# Fitting an Antibody to a Hydroxylase Strand Edge

An exposed protein strand poses a mixed chemical problem. Its backbone offers hydrogen bonds in fixed directions, while the acidic, aromatic and aliphatic side chains around it each suit a different partner, and every contact must repay the cost of displacing water. Here an antibody Fv faced such a site on the Fe2OG dioxygenase domain of the PKHD-type hydroxylase Bind_0236 from Beijerinckia indica subsp. indica.

Target sequence: TIFPPLFNRYDVGMGFGTHVDTAVRRNLDGSLRIRTDVSATLFLAGPEDYDGGELTIEDTYGTHSVRLPAGDLIIYPADSLHFVSPVTRGSRIASFFWIQS

Starting antibody: VH: EVKLQQSGAELARPGTSVKLSCKASGYTFSRHQLQWIKQRPGQGLEWIGAVSARNGKARFSQKFKGKATLTADKSSSTAYMQLSSLSSEDSAVYFCARNKFTITGSGTKMDSYWGQGTSVTVSA VL: DIVMTQSQKFMSTSIGDRVSITCKASQNNSNYFAWYQQKPGQSPKLLIYSATTRYTGVPDRFIGSESGTDFTLTISNMQSEDLADYFCQQAYGKTVAFGAGTKLELK

A model of the two together, with the target as the first chain:
Amino acid sequence: TIFPPLFNRYDVGMGFGTHVDTAVRRNLDGSLRIRTDVSATLFLAGPEDYDGGELTIEDTYGTHSVRLPAGDLIIYPADSLHFVSPVTRGSRIASFFWIQS
Amino acid sequence: EVKLQQSGAELARPGTSVKLSCKASGYTFSRHQLQWIKQRPGQGLEWIGAVSARNGKARFSQKFKGKATLTADKSSSTAYMQLSSLSSEDSAVYFCARNKFTITGSGTKMDSYWGQGTSVTVSA
Amino acid sequence: DIVMTQSQKFMSTSIGDRVSITCKASQNNSNYFAWYQQKPGQSPKLLIYSATTRYTGVPDRFIGSESGTDFTLTISNMQSEDLADYFCQQAYGKTVAFGAGTKLELK
């Protein structure tokens, strides 16, 4: 089951702080509760359109900084520590959503 | 340039504790985690665990749970490992390391930096 | 959880030879599989990551390969500076494991 996707745009100085995604989420109208096991990010701006703004994911082995082409998707464990660093040039546009496995 | 500077050699008695430090420079400390690795003389490498400098959360291999405590101090850009209830089996060189992966459309690149190691000797 | 087996603790070789060091893993996670080189008194240095990708500055004579859960580090045209200990490493799930190491020695 896929929780409805969210879209964001980060301009210079914007980012998303450190968090772990909620293990149980509700859709926007509250009619469905979904266990979120996997987080997904779909990149909508190209890597040339911004600087900074890397999706950063920590796992046991190390820290992963992700900057993929527009149209690319990355999935990662919802319980992983992740954040988006501040954008330093341009705009970062992405869609993120959760998947119940 | 990334540098991990580890504290000096330790000589300790059995049953006591020792606290090792790993001071980081050349990168944003609070955005990464530090790994700790043990190497006994003439032997291989053992992964102890890792601590996130972002939120202080630590993970440990099962062997080292209860033996090692990992912390990180953002204000000094320093990670610490405390080893408790020391025995001769704890005599080793201990390394800290930082692994970073950069994932782009052209693939994954890894950067791995290690401290110089700290020798711990436990003797009666 | 994960077990990394380097069955050869020592290997004798000569300058100019092709030598292969093997590591058998109990699980396959090649994206997080690495080879490290360590010389006496030094910290380990990354040679190969993602099973086959050479780290920056590593000579092209170092070749990583895989087949299932069998991983191989090959040195084609061995040089004197390649005499060292070699460790495989893999992260799988929530743990990291190293192999016991293989020491290259001159014949």

All structures and binding effects described here were computed and would need confirmation by experiment. Antibody residues are marked heavy or light and numbered sequentially along each chain, rather than by an antibody scheme. Each candidate was made from the best design so far, called the parent.

## 1. Heavy Arg31Gln

Heavy Arg31, in CDR-H1, rested against target Phe83. As a result of its replacement by glutamine, predicted affinity increased, and this candidate became the parent.

Glutamine kept that contact, while heavy Gln33 stopped packing against target Gly62. The contacts did not explain the gain, although a shorter, neutral side chain may have suited the aromatic surface.

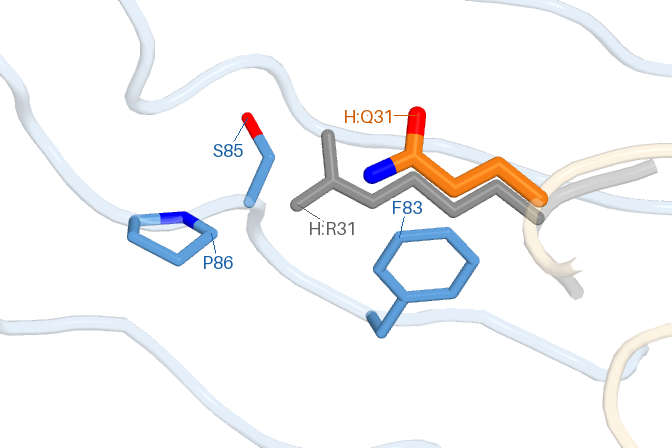
Heavy Arg31Gln is shown with the old side chain in gray, the new in orange, and target Phe83, Ser85 and Pro86 in blue. Here and below, any dashes link polar atoms that lie close in one sampled model; the description keeps to bonds found in a majority of the models.

## 2. Heavy Phe101Ala and heavy Met110Phe

In CDR-H3, heavy Phe101 lay against target Tyr61 and His64 and paired its backbone with target Thr63 and Ser65. Heavy Met110 also touched target Tyr61. The modelled effect of replacing both was a probable impairment, so the parent stayed.

Alanine preserved the backbone pairing but lost target Tyr61, which heavy Phe110 contacted. The new ring may have been a poor substitute for the one removed.

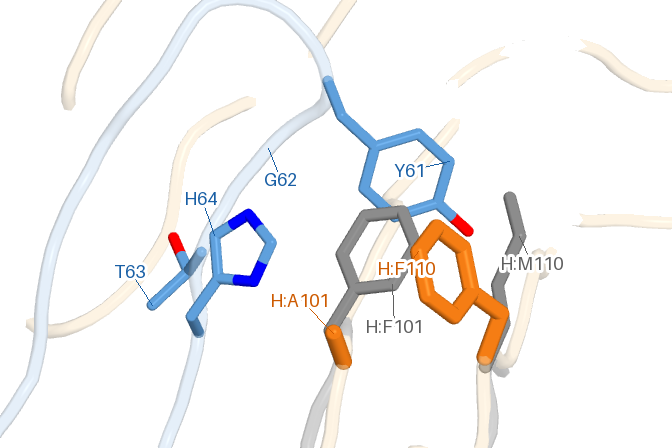
Heavy Phe101Ala and Met110Phe appear beside target Tyr61 through His64.

## 3. Heavy Thr104Leu and light Gln89Ser

Heavy Thr104 in CDR-H3 grazed target Arg67 and Leu68, while light Gln89 in CDR-L3 touched and hydrogen-bonded to target Tyr61. Once the replacements were introduced, the antibody became a far weaker binder in the prediction and was set aside.

No reliable bound arrangement emerged. Serine may have been too short to reach the tyrosine, but the bulkier leucine could also have been responsible.

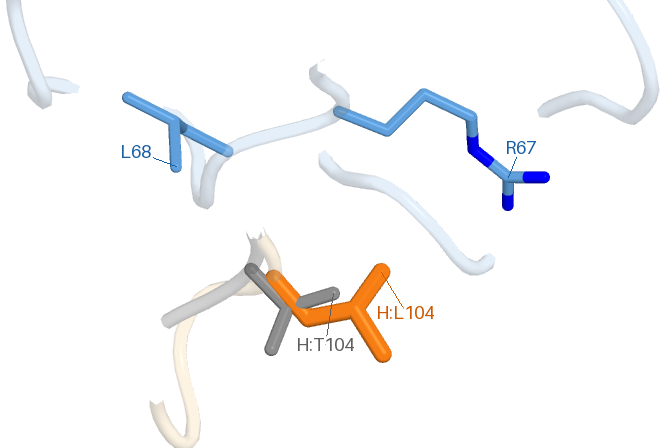
Heavy Thr104Leu is drawn with target Arg67 and Leu68.

## 4. Heavy Gln33Asn and light Tyr32Lys

Heavy Gln33 in CDR-H1 touched target Glu58 and bonded to the backbone of target Asp59 and Gly62. Light Tyr32 in CDR-L1 hydrogen-bonded to target Asp59 and His64 and leaned on target Tyr61. Placed in the parent, the replacements seemed favorable to modelled binding and were carried forward.

Asparagine kept the backbone bond to target Asp59, while lysine formed a salt bridge with the same residue and still touched target Tyr61. Charge pairing plausibly helped, although neither replacement was tested alone.

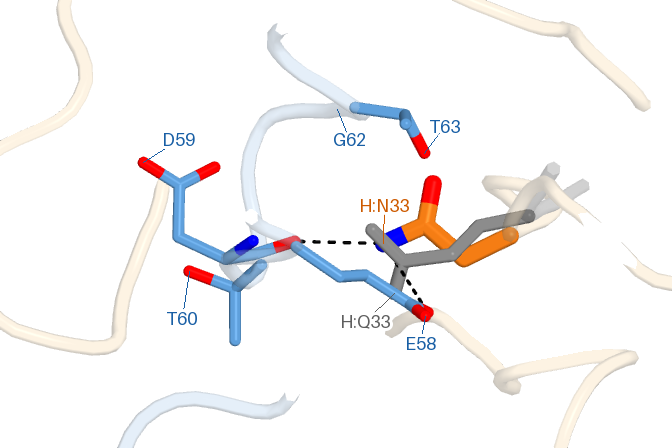
Heavy Gln33Asn is shown near target Glu58 through Thr63.

## 5. Heavy Ser52Arg and light Val96Lys

Heavy Ser52 in CDR-H2 hydrogen-bonded to target Glu58, and light Val96 in CDR-L3 adjoined target Tyr61. The replacements were predicted to strongly disfavor complex formation, and the parent was retained.

The complex could not be modelled with confidence. Either long, charged side chain may have crowded the interface or been buried without a partner, despite the acidic residues nearby.

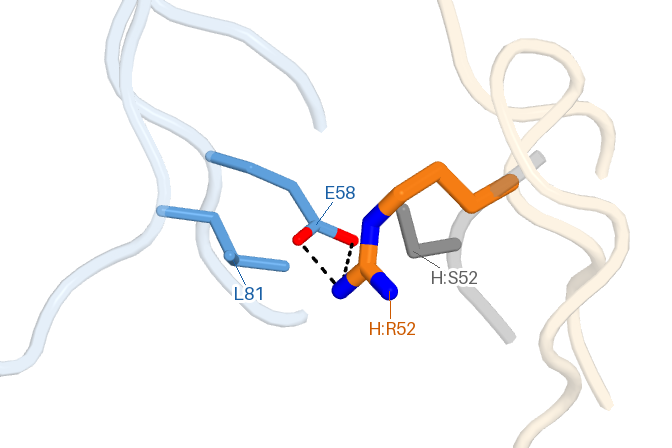
Heavy Ser52Arg appears with target Glu58 and Leu81.

## 6. Heavy Ser52Pro and heavy Arg54Phe

In CDR-H2, heavy Ser52 bonded to target Glu58, while heavy Arg54 bonded to target Thr18 and lay across target Leu81 and Phe83. As a result of these replacements, computed affinity rose, giving a new parent.

Proline nestled against target Glu58 and Leu81, and phenylalanine against target Thr18 and Leu81. Heavy Arg59 gained a salt bridge to target Glu58, and heavy His32 a hydrogen bond to target Thr63. Together, the replacements probably gave the leucine a more nonpolar cover while the glutamate found another partner.

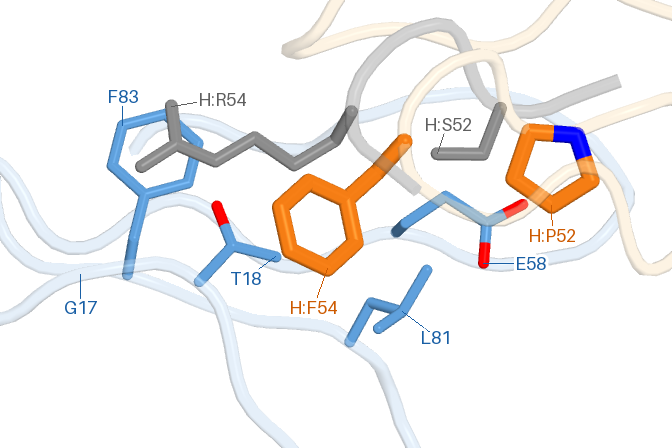
Heavy Ser52Pro and Arg54Phe are drawn with target Thr18, Glu58, Leu81 and Phe83.

## 7. Heavy Phe54Val and heavy Gly105Phe

Heavy Phe54 covered target Thr18 and Leu81, while heavy Gly105 in CDR-H3 skimmed target Arg67 through Pro69. The prediction for this pair was a probable impairment, and it was dropped.

Valine reached the same partners, and heavy Phe105 met target Pro69. Valine may have buried less surface, or the loop may have needed glycine's flexibility.

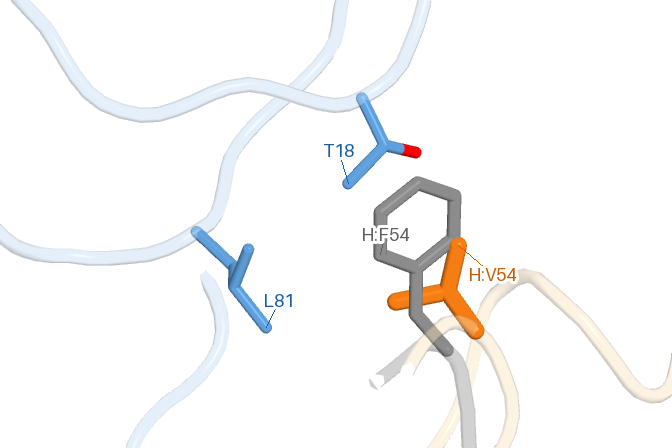
Heavy Phe54Val is shown beside target Thr18 and Leu81.

## 8. Heavy Ile103Asn and light Ala34Met

Heavy Ile103 in CDR-H3 paired its backbone with target Ser65 and Arg67 and touched target Val66. Light Ala34 in CDR-L1 scarcely reached target Tyr61. With both replaced, the modelled antibody bound neither more tightly nor more weakly, and the parent stood.

Asparagine retained the pairing but contacted target Leu68 instead of Val66, and methionine met target Tyr61. Backbone may have mattered more than side chain at heavy position 103, though opposing effects could have cancelled.

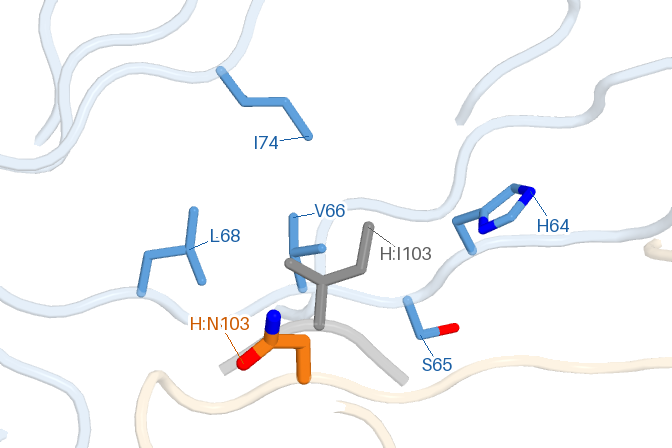
Heavy Ile103Asn appears near target Ser65, Val66 and Leu68.

## 9. Heavy Ser30Ala

Heavy Ser30 in CDR-H1 had no persistent contact with the target. Its replacement seemed inconsequential for predicted binding and was not kept.

Alanine likewise found no partner, suggesting that the hydroxyl had contributed little.

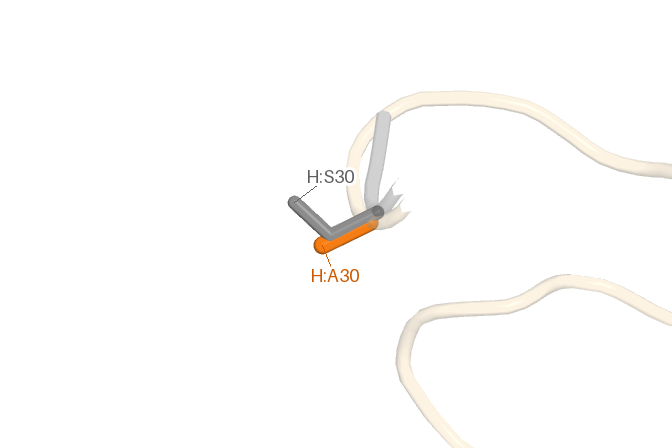
Heavy Ser30Ala is shown with no target residue near enough to draw.

## 10. Heavy Asn33His and heavy Phe101Leu

Heavy Asn33 hydrogen-bonded to target Glu58 and the backbone of target Asp59, while heavy Phe101 contacted target Tyr61 and His64. In the calculation, the replacements strongly disfavored complex formation, so neither was adopted.

Histidine kept the glutamate bond but shifted its backbone bond to target Gly62, while leucine retained phenylalanine's partners. Heavy Pro52 lost target Glu58 and Leu81, and heavy Gln35 lost its bond to target Thr60. The larger histidine may have displaced its neighbors, though losing the phenyl ring could also have mattered.

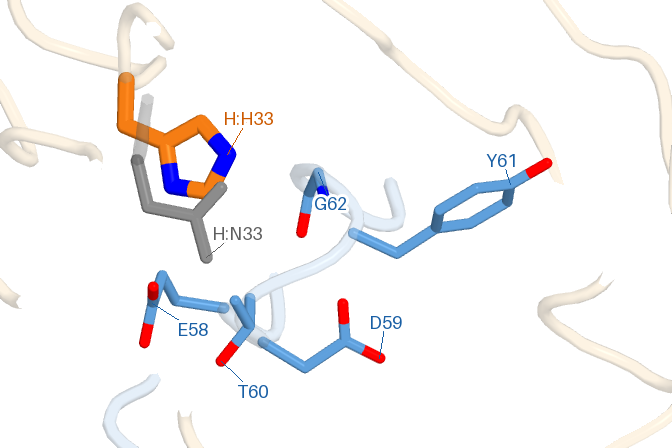
Heavy Asn33His is drawn alongside target Glu58 through Gly62.

## 11. Heavy His32Gln and heavy Phe101Ile

Heavy His32 in CDR-H1 touched and hydrogen-bonded to target Thr63, and heavy Phe101 lay against target Tyr61 and His64. As a result of the replacements, expected affinity decreased, and the parent remained.

Glutamine kept the contact without the bond. Isoleucine still reached both target rings, but light Gln89 lost its hold on target Tyr61. A branched side chain may have unsettled the tyrosine, although the lost histidine bond offered another explanation.

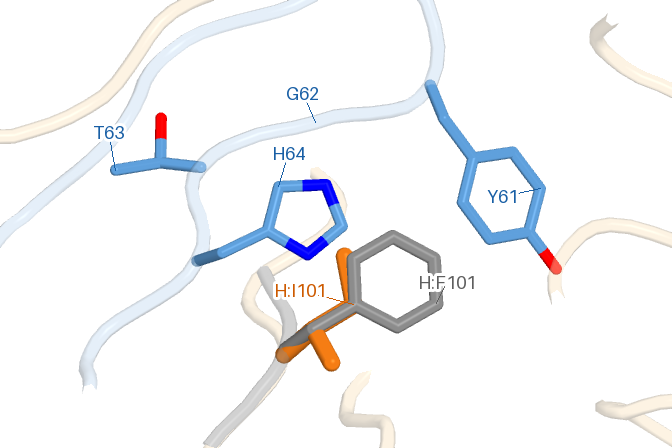
Heavy Phe101Ile is shown with target Tyr61 through His64.

## 12. Heavy Ile103Leu

Heavy Ile103 touched target Val66 and paired with the backbone of target Ser65 and Arg67. The computed effect of leucine was probably neutral, leaving the parent in place.

Leucine reproduced these contacts, and heavy Arg59 gained a hydrogen bond to target Thr60. This single replacement suggested that the exact branching of the side chain mattered little.

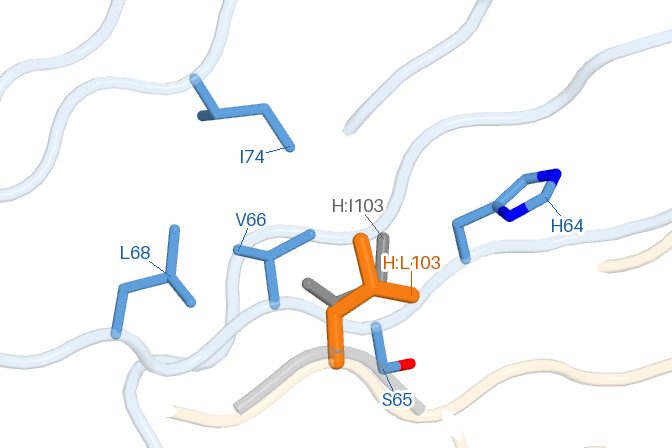
Heavy Ile103Leu appears with target Ser65, Val66 and Ile74.

## 13. Heavy Ile103Val and light Ala34Thr

Heavy Ile103 rested on target Val66, and light Ala34 brushed target Tyr61. Once the replacements were introduced, predicted binding was neither tighter nor weaker, so the parent was kept.

Valine preserved isoleucine's packing and backbone bonds, while threonine made no lasting contact. Target Tyr61 gained a hydrogen bond from light Tyr36 but lost contact with light Lys32. The rearrangement apparently brought no net benefit.

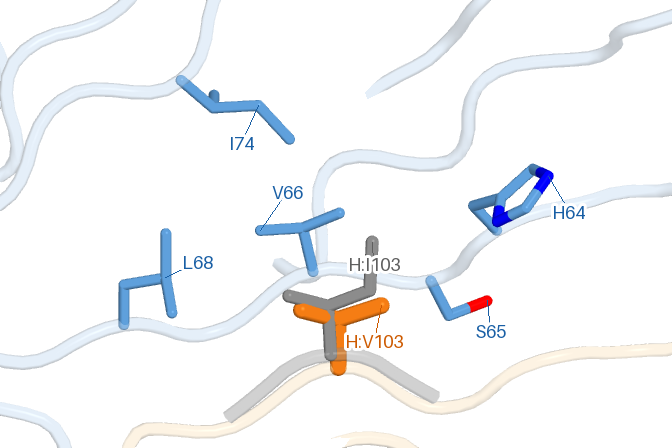
Heavy Ile103Val is drawn near target His64, Ser65 and Val66.

## 14. Heavy Thr102Asn and light Ala34Asp

Heavy Thr102 in CDR-H3 made only glancing contact with target Ser65, as light Ala34 did with target Tyr61. The replacements seemed unfavorable to modelled binding and were discarded.

Asparagine remained peripheral, and aspartate hydrogen-bonded to target Tyr61. Heavy Gln35 lost its bond to target Thr60, and heavy Pro52 lost target Leu81. Stripping water from the carboxylate may have cost more than its new bond returned, though its effect was not isolated.

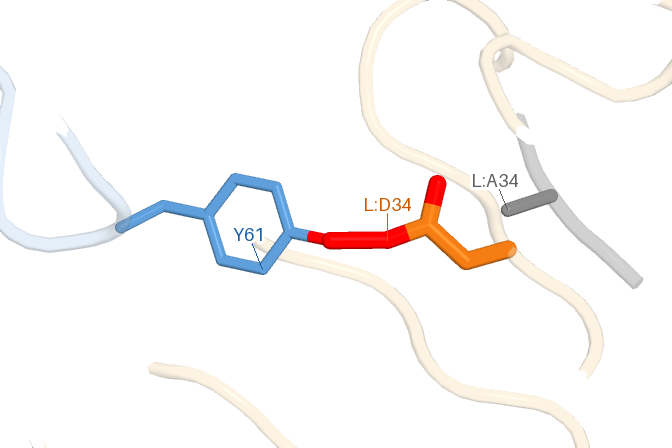
Light Ala34Asp is shown beside target Tyr61.

## 15. Heavy Ile103Leu and light Thr95Ala

Heavy Ile103 adjoined target Val66, and light Thr95 in CDR-L3 just reached target Thr60. By the prediction, this pair likely left complex formation unaffected, and it was not carried forward.

Leucine again preserved isoleucine's contacts, and alanine had no stable partner. Heavy Gln35 lost its backbone bond to target Tyr61 without evident net cost. Both replaced side chains appeared to tolerate modest change.

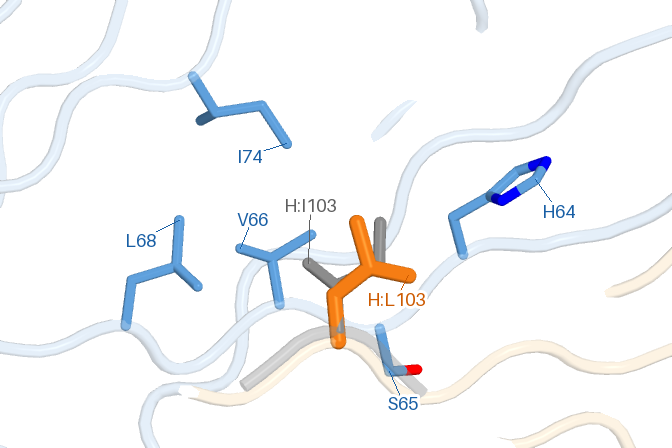
Heavy Ile103Leu is drawn with target Val66, Leu68 and Ile74.

## What the target favored

The best design was candidate 6, which carried heavy Arg31Gln, Gln33Asn, Ser52Pro and Arg54Phe together with light Tyr32Lys. It was predicted to bind far better than the starting antibody, through a confidently modelled interface.

Final antibody: VH: EVKLQQSGAELARPGTSVKLSCKASGYTFSQHNLQWIKQRPGQGLEWIGAVPAFNGKARFSQKFKGKATLTADKSSSTAYMQLSSLSSEDSAVYFCARNKFTITGSGTKMDSYWGQGTSVTVSA VL: DIVMTQSQKFMSTSIGDRVSITCKASQNNSNKFAWYQQKPGQSPKLLIYSATTRYTGVPDRFIGSESGTDFTLTISNMQSEDLADYFCQQAYGKTVAFGAGTKLELK

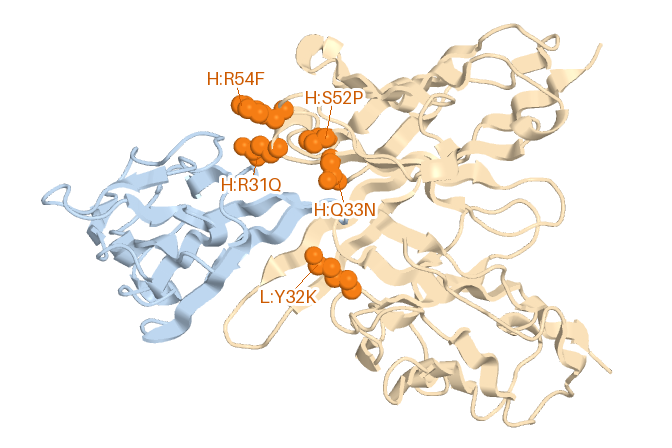
The final complex is shown with the target in pale blue, the antibody in pale orange, and side chains differing from the start as orange spheres.

The predictions favored a binder that paired with the target strand through the backbone of heavy positions 99, 101 and 103, and surrounded target Tyr61 with heavy Phe101, light Gln89 and light Ala91. Heavy Asn33 and Gln35 supplied amides to the target loop's backbone, and heavy His32 bonded to target Thr63. Positive charges at light 32 and heavy 59 met target Asp59 and Glu58, respectively. Proline at heavy 52 and an aromatic ring at heavy 54 covered target Leu81, while neutral glutamine was preferred to arginine at heavy 31.

Heavy position 103 tolerated several side chains, all preserving the backbone pairing. The predictions argued against removing the ring at heavy 101, shrinking heavy 54 or light 89, or introducing histidine at heavy 33, long cations at heavy 52 and light 96, or an acid at light 34. Each of these cautions came from paired replacements, so the responsibility of any single residue remained an inference.